Engineer: The target is an archaeal FUZ/MON1/HPS1 first Longin domain-containing protein, possibly just one domain of it. Its site spans a helix and a neighbouring strand.

Target sequence: MPVGILVIRWDNEIGPINEGFYPETLKITNNLLTQVYSSHRYQSLKPGFASIALKNNKVVSFFSGVGQDFISVENYVVALILRRDEKPSKYREVLKTIAAEILEKIPDDTFKSILPNLYDQLAKV

Starting minibinder: NNEDKDMIRRVVYQTETTRIAYLLIRGVWRVELRLSDDFTIYIDEPMTERAARALALHMARKVRAAQ

Co-folded model of the target and the binder:
């Protein structure tokens, strides 16, 4: 089971910003924010997936994109923080659903309230 | 199942700390960018060999420009 959900926004002055996460015991460092966001910057400005392998964790994440006509919520990343023994490919389909639900609730700033229920869905994968 | 035994790796850029490659694992092409021993990025989108190679070369240009 994943250890958490993380939502990142890029700010042109500050860089990657922790917009929200669950559970509250999840430890998020600035280095982790940078590693997760930068994994998408090597690809393109289109929406897409990436995964990373770190010393103690893996991460699978979805980038919302920048400058695409069909994107209403730009420059966000929705990430699942995984244990090292987990396979990122296992969570790609559920991440599609989770990311869509979170991104839909960003404009009215209500996505944080659904994170506990979304996190519980990961146990069913 | 040991998936690493059956993969093909084509390295397009390598230094002491960095390796960029495109890989075939179980019939799926992907791109790998290792930035350090403890930080590896994988692009797991389904893609053709040509697309994977093009992406790997694109990432290599970005990494070289940053160095």
């Amino acid at each position: 089971m994943p250890v958490g959900i993380l939502v990142i926004r890029w700010d042109n002055e500050i860089g990657p910003i922790n917009e929200g996460f669950y559970p509250e015991t999840l430890k998020i460092t600035n280095n982790l924010l940078t590693q997760v966001y930068s994994s998408h910057r090597y690809q393109s400005l289109k929406p897409g997936f990436a995964s990373i392998a770190l010393k103690n964790n893996k991460v699978v994440s979805f980038f919302s994109g920048v400058g695409q006509d069909f994107i209403s919520v730009e420059n966000y990343v929705v990430a699942l923080i995984l244990r090292r023994d987990e396979k990122p490919s296992k969570y790609r389909e559920v991440l599609k659903t989770i990311a869509a639900e979170i991104l839909e609730k960003i404009p009215d700033d209500t996505f944080k309230s659904i994170l506990p229920n979304l996190y519980d869905q990961l146990a069913k994968v | 199942n040991n998936e690493d035994k059956d993969m093909i790796r084509r390295v397009v850029y390598q230094t002491e700390t960095t390796r960029i490659a495109y890989l075939l694992i179980r019939g799926v092409w992907r791109v790998e960018l290792r930035l350090s021993d403890d930080f590896t990025i994988y692009i797991d989108e389904p893609m053709t060999e040509r697309a994977a190679r093009a992406l790997a070369l694109h990432m290599a240009r970005k990494v070289r420009a940053a160095q």

Analyst: Every structure and binding effect here is predicted, not measured. The binder's fourth strand pairs with target Ser51 and Ala53, while its third strand and helix gather around target Tyr42. Each round alters the baseline, the best design so far.

Engineer: Binder Leu33, on the third strand, rests against target Tyr42. Does glutamine in its place make the binder stickier?

Analyst: No, it is predicted to be less sticky, with no reliable pose. A polar amide may sit poorly beside that aromatic ring.

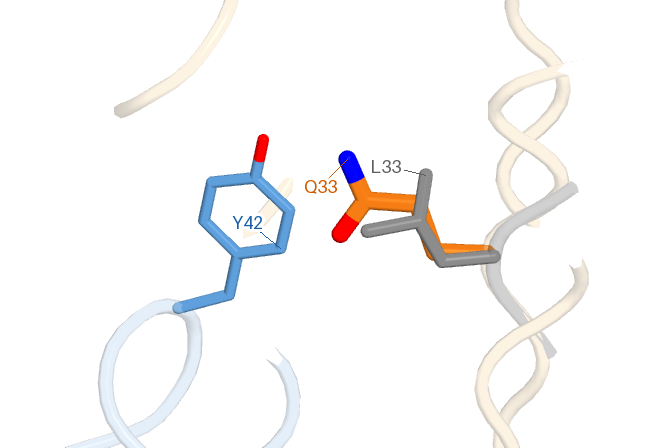
Glutamine (orange) in place of binder Leu33 (gray), with target Tyr42 (blue). These views use one predicted model apiece and draw its polar contacts as dashes; the text counts only contacts that most of the models share.

Engineer: Next come phenylalanine in place of Leu33, aspartate in place of binder Tyr42, which pairs with target Ser51, and isoleucine in place of loop residue Glu45, which contacts target Phe49 and Arg92. Should these be avoided?

Analyst: Yes, predicted binding drops sharply, and placement is uncertain. Losing the salt bridge to Arg92 may contribute, though no swap is isolated.

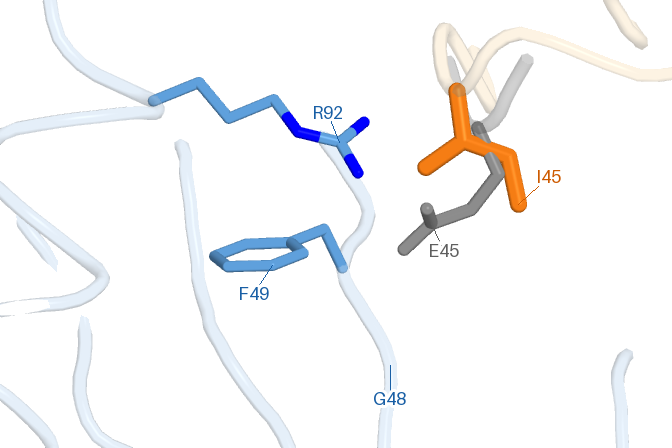
Isoleucine in place of binder Glu45, overlaid on the earlier pose, with target Phe49 and Arg92.

Engineer: Fourth-strand Ile41 nestles against target Ser39, Tyr42 and Ile52. Characterise the outcome of leucine in its place.

Analyst: Impaired binding is predicted, without a dependable pose. Both are hydrophobic, so shape probably matters: isoleucine branches nearer the backbone and suits strands.

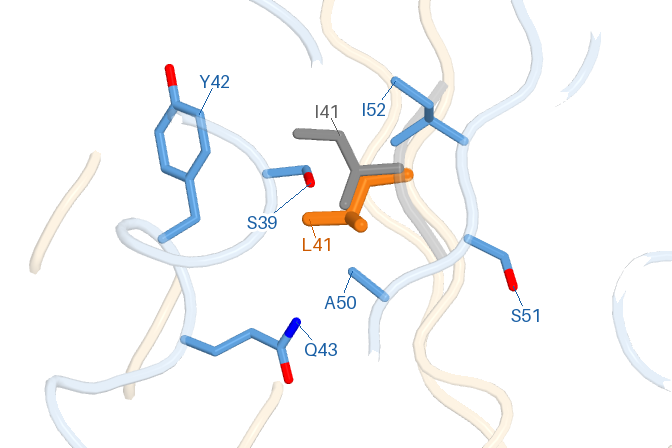
Leucine in place of binder Ile41, with target Ser39, Tyr42 and Ile52.

Engineer: On that strand, Ile43 touches target Gln43. Which way does binding move with valine in its place?

Analyst: Upward, by prediction, so valine joins the baseline. It still touches Gln43, although binder Asp44 loses its backbone hydrogen bond to target Arg92. The contacts don't explain the gain.

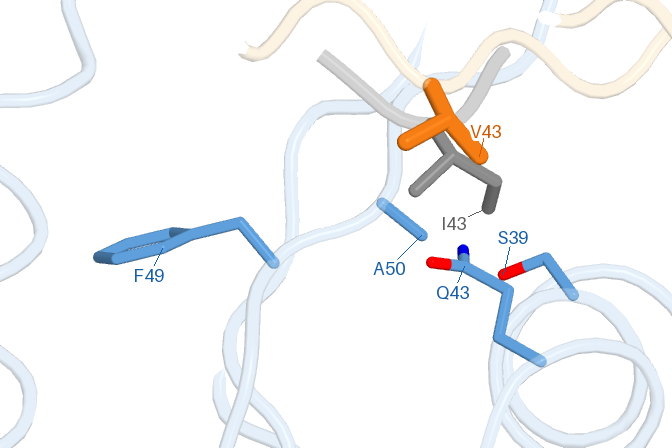
Valine in place of binder Ile43, with target Ser39, Gln43 and Phe49.

Engineer: Any benefit from lysine in place of Leu33 and threonine in place of Ile41, where both originals touch target Tyr42?

Analyst: None. They are a large predicted liability, leaving no trustworthy pose. Adding charge and polarity probably spoils the hydrophobic cover around the ring.

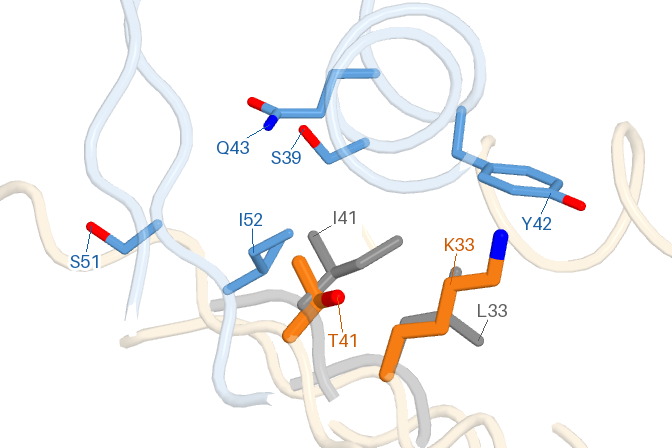
Lysine and threonine in place of binder Leu33 and Ile41, overlaid on the earlier pose, with target Tyr42 and Ile52.

Engineer: Fourth-strand Phe39 lies against target Gln35, Ile52 and Leu54. What happens to affinity with isoleucine there, tyrosine in place of Leu33 and glutamine in place of binder Tyr42?

Analyst: Computed affinity falls greatly, and the pose is unresolved. Isoleucine may cover less than the ring does, or tyrosine may crowd its neighbours.

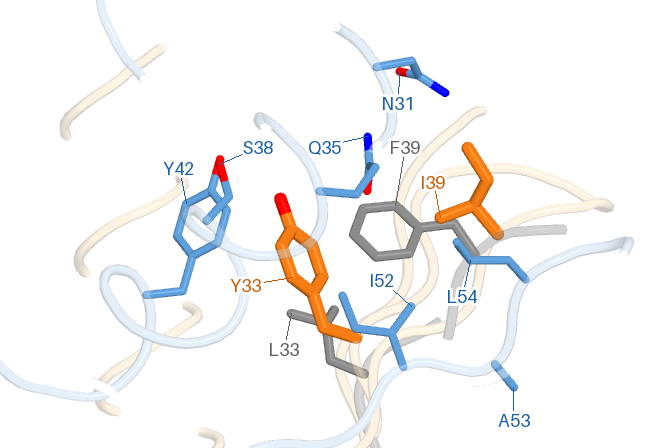
Isoleucine and tyrosine in place of binder Phe39 and Leu33, with target Gln35, Tyr42 and Leu54.

Engineer: Third-strand Ser36 has no lasting target contact. Is the binder stickier with threonine in its place?

Analyst: No, about equally sticky in the prediction, so serine stays. Threonine makes no lasting contact either, presumably leaving its extra methyl little to do.

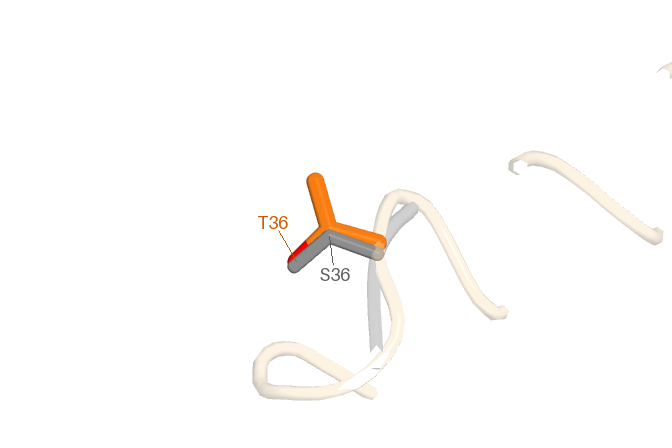
Threonine in place of binder Ser36, with no target residue close enough to draw.

Engineer: Leu55, on the binder's helix, touches target Gln43. Should proline there be avoided, together with aspartate in place of Leu33 and glutamate in place of binder Tyr42?

Analyst: Yes, modelled binding drops steeply, with no clear placement. Proline can break a helix, and burying a charge is costly; either could contribute.

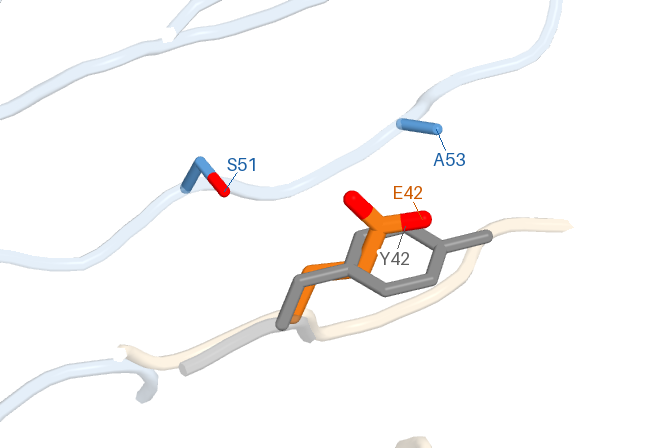
Glutamate in place of binder Tyr42, with target Ser51 and Ala53.

Engineer: Binder Glu45 forms a salt bridge with target Arg92, and helical Met59 lies against target Tyr42 and Gln43. Characterise glutamine in place of Glu45 with leucine in place of Met59.

Analyst: Severely impaired binding is expected, and no firm pose emerges. Glutamine lacks the charge and leucine lacks methionine's flexible reach, but this round cannot apportion blame.

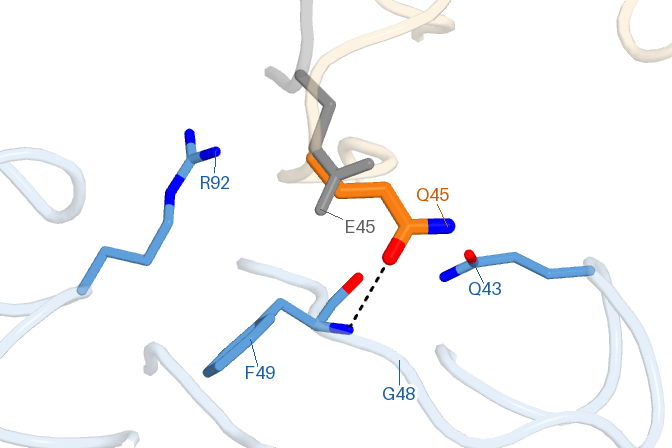
Glutamine in place of binder Glu45, with target Phe49 and Arg92.

Engineer: Binder Phe39 contacts target Gln35, Ile52 and Leu54, while binder Tyr42 pairs with and leans on target Ser51. Which way does binding go with tyrosine in place of Phe39 and threonine in place of Tyr42?

Analyst: Upward: predicted binding improves, and both enter the baseline. Tyr39 keeps the packing and adds a hydrogen bond to Gln35's backbone. Thr42 stops leaning on Ser51 but retains the backbone pairing. The new bond, threonine's preference for strands, or both may help.

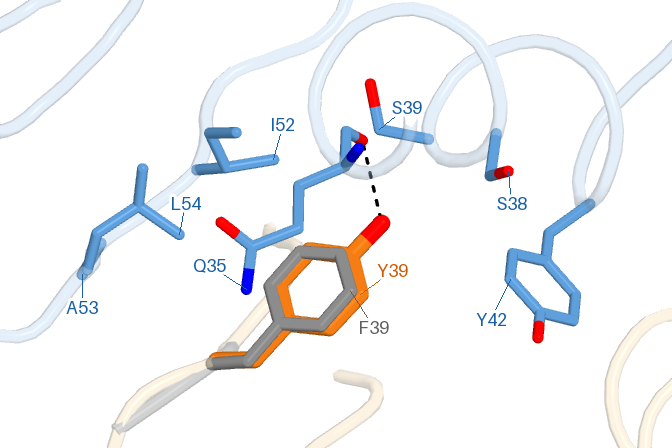
Tyrosine in place of binder Phe39, with target Gln35, Ile52 and Leu54.

Engineer: Binder Thr40 pairs with target Ala53 through the backbone, and Met59 now touches target Gln43. Any benefit from phenylalanine in place of Thr40 and leucine in place of Met59?

Analyst: None; the predicted loss is large and the pose doubtful. Leucine at 59 again accompanies a loss, though removing strand-friendly threonine could also matter.

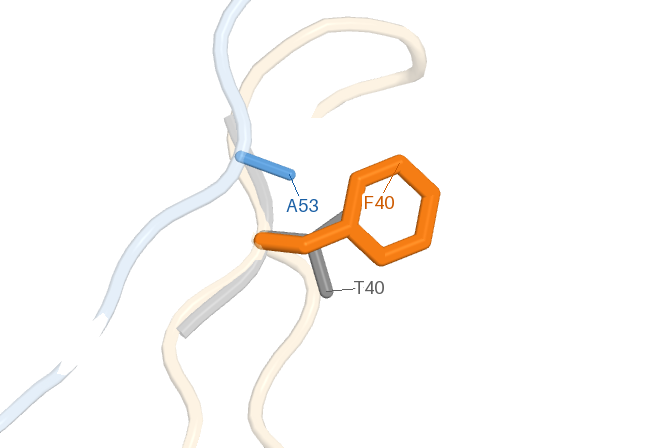
Phenylalanine in place of binder Thr40, with target Ala53.

Engineer: Binder Ile41 and helical Val63 both touch target Tyr42, and Thr42 pairs with target Ser51. What happens to affinity with tyrosine in place of Ile41, serine in place of Thr42 and leucine in place of Val63?

Analyst: Predicted affinity is much reduced, with no credible pose. The larger side chains may overfill the space around the target's ring.

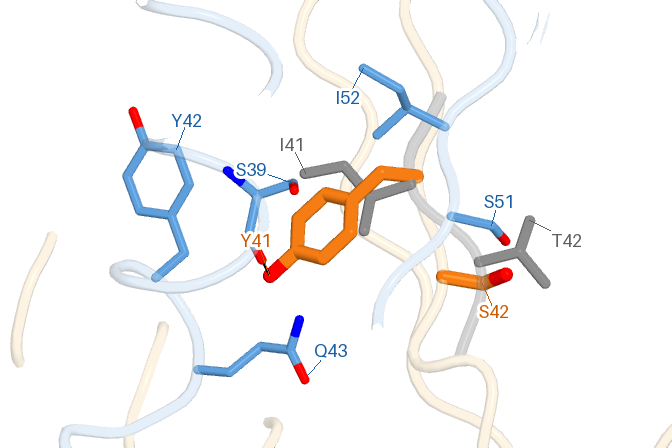
Tyrosine and serine in place of binder Ile41 and Thr42, with target Tyr42, Ser51 and Ile52.

Engineer: Binder Met59 meets target Gln43, and Val63 meets target Tyr42. Do tyrosine in place of Met59 and tryptophan in place of Val63 make it stickier?

Analyst: No, far less sticky, as modelled. Both rings reach target Tyr42, and Tyr59 also touches Gln43. However, binder Leu33 loses its contact, and binder His58 its hydrogen bond to Gln43's backbone. The bulk seemingly displaces existing interactions.

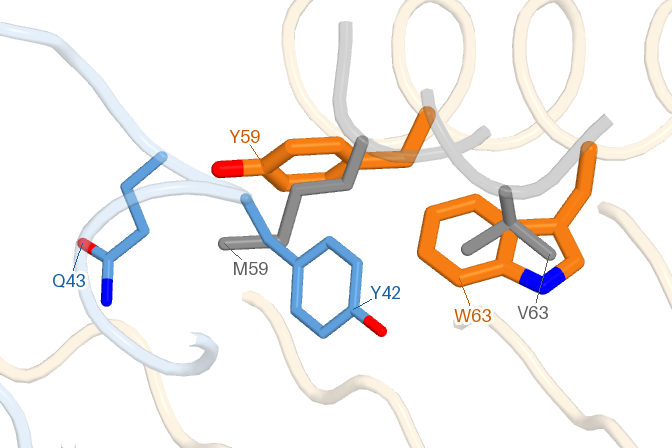
Tyrosine and tryptophan in place of binder Met59 and Val63, with target Tyr42 and Gln43.

Engineer: Third-strand Leu35 also touches target Tyr42. Should isoleucine in its place be avoided?

Analyst: Not necessarily; it is predicted to be neutral, and leucine stays. Isoleucine keeps the contact, suggesting that either shape fits here.

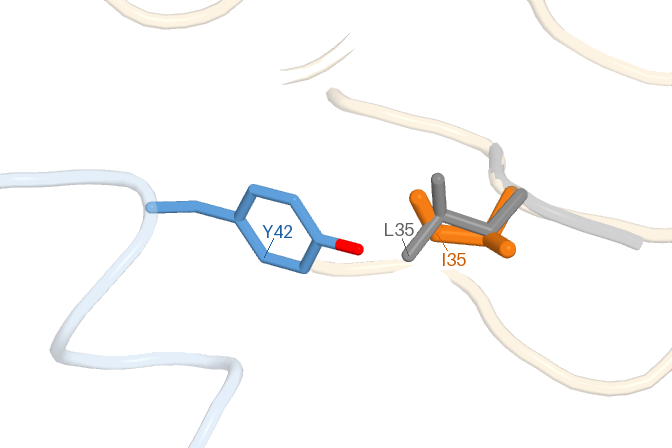
Isoleucine in place of binder Leu35, with target Tyr42.

Engineer: On the binder's helix, His58 bonds to target Gln43's backbone and Met59 rests on that residue. Characterise methionine in place of His58 with isoleucine in place of Met59.

Analyst: Predicted binding is greatly impaired. Met58 only grazes target Tyr42 and Gln43, and Ile59 hardly reaches that tyrosine. The missing hydrogen bond and looser packing are plausible causes.

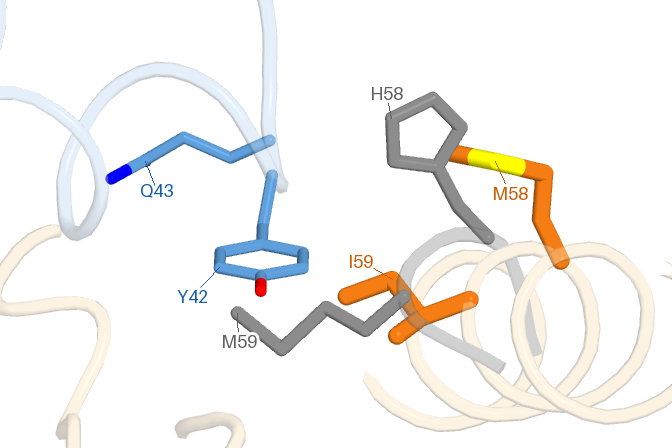
Methionine and isoleucine in place of binder His58 and Met59, with target Tyr42 and Gln43.

Engineer: Binder Leu33 touches target Tyr42, while loop residues Glu16 and Met47 make no persistent target contact. Any benefit from alanine in place of Leu33 and arginine in place of both Glu16 and Met47?

Analyst: Yes, a predicted benefit, and all three join the baseline. None holds a target contact, but binder Met59 regains target Tyr42. Alanine may leave room without introducing polarity, or the arginines may act indirectly; their effects aren't separated.

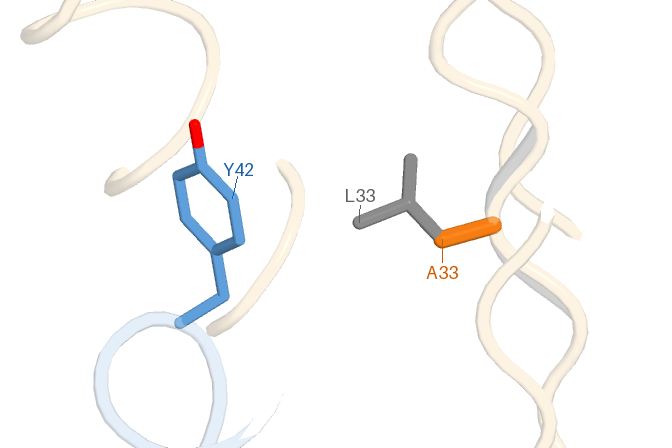
Alanine in place of binder Leu33, with target Tyr42.

Engineer: Third-strand Val28 has no regular target contact, and Leu35 touches target Tyr42. Which direction does binding take with lysine in place of Val28 and isoleucine in place of Leu35?

Analyst: No real change is predicted, so the baseline stands. Ile35 keeps the contact, and binder Tyr39 gains a hydrogen bond to target Ser38, apparently without net benefit.

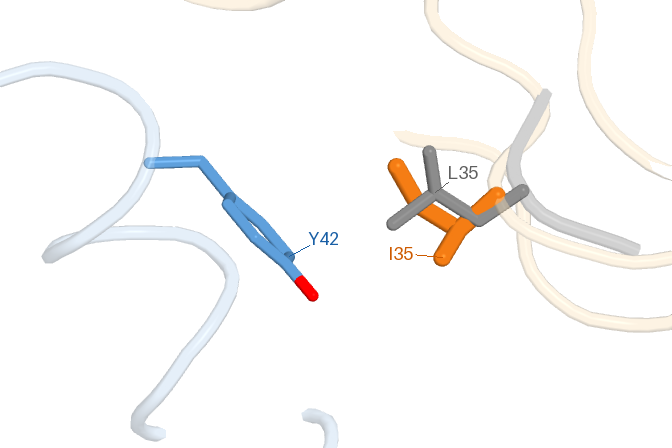
Isoleucine in place of binder Leu35, beside target Tyr42.

Engineer: Binder Tyr39 bonds to target Gln35 and lies against it, Ile52 and Leu54. What does asparagine in its place do to affinity?

Analyst: It sharply reduces predicted affinity. Only the Leu54 contact survives, so asparagine is probably too short and polar to span this patch.

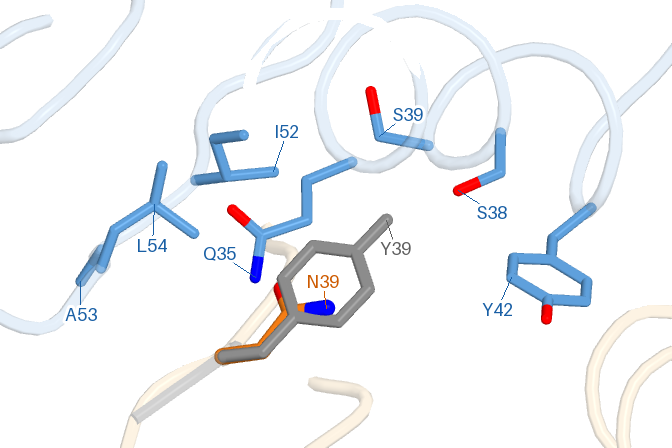
Asparagine in place of binder Tyr39, with target Gln35, Ile52 and Leu54.

Engineer: Which design comes out best?

Analyst: The baseline carrying Arg16, Ala33, Tyr39, Thr42, Val43 and Arg47. It is predicted to bind far better than the start, with a confidently modelled interface.

Final sequence: NNEDKDMIRRVVYQTRTTRIAYLLIRGVWRVEARLSDDYTITVDEPRTERAARALALHMARKVRAAQ

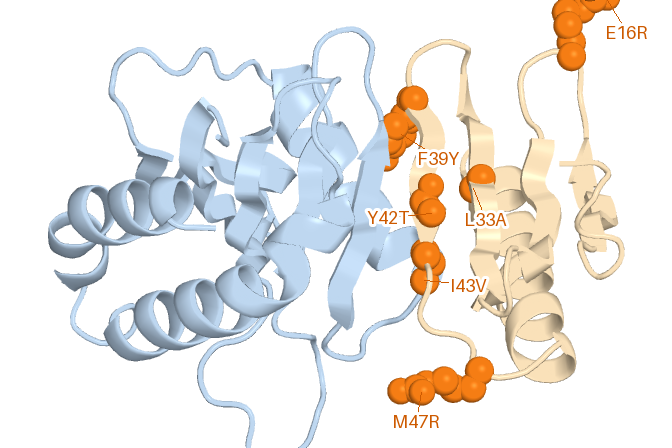
The final complex, with the target pale blue, the binder pale orange and side chains that differ from the start as orange spheres.

Engineer: What does this target want from a binder?

Analyst: The predictions favor a strand whose backbone pairs with target Ala53 and Ser51 through binder Thr40 and Thr42. Along it, they favor an aromatic ring at 39, isoleucine at 41 and compact valine at 43. Binder Glu45 faces target Arg92, though its contribution is never isolated.

Around target Tyr42 and Gln43, they favor moderately sized hydrophobic side chains on the binder: leucine or isoleucine at 35, plus Leu55, Met59 and Val63, with His58 supplying a hydrogen bond. Position 33 can be small and need not touch the target.

They disfavor glutamine at 33, asparagine at 39 and leucine at 41. On evidence from combined swaps only, they also discourage charges or rings at 33, proline at 55, replacing Met59 and enlarging Val63.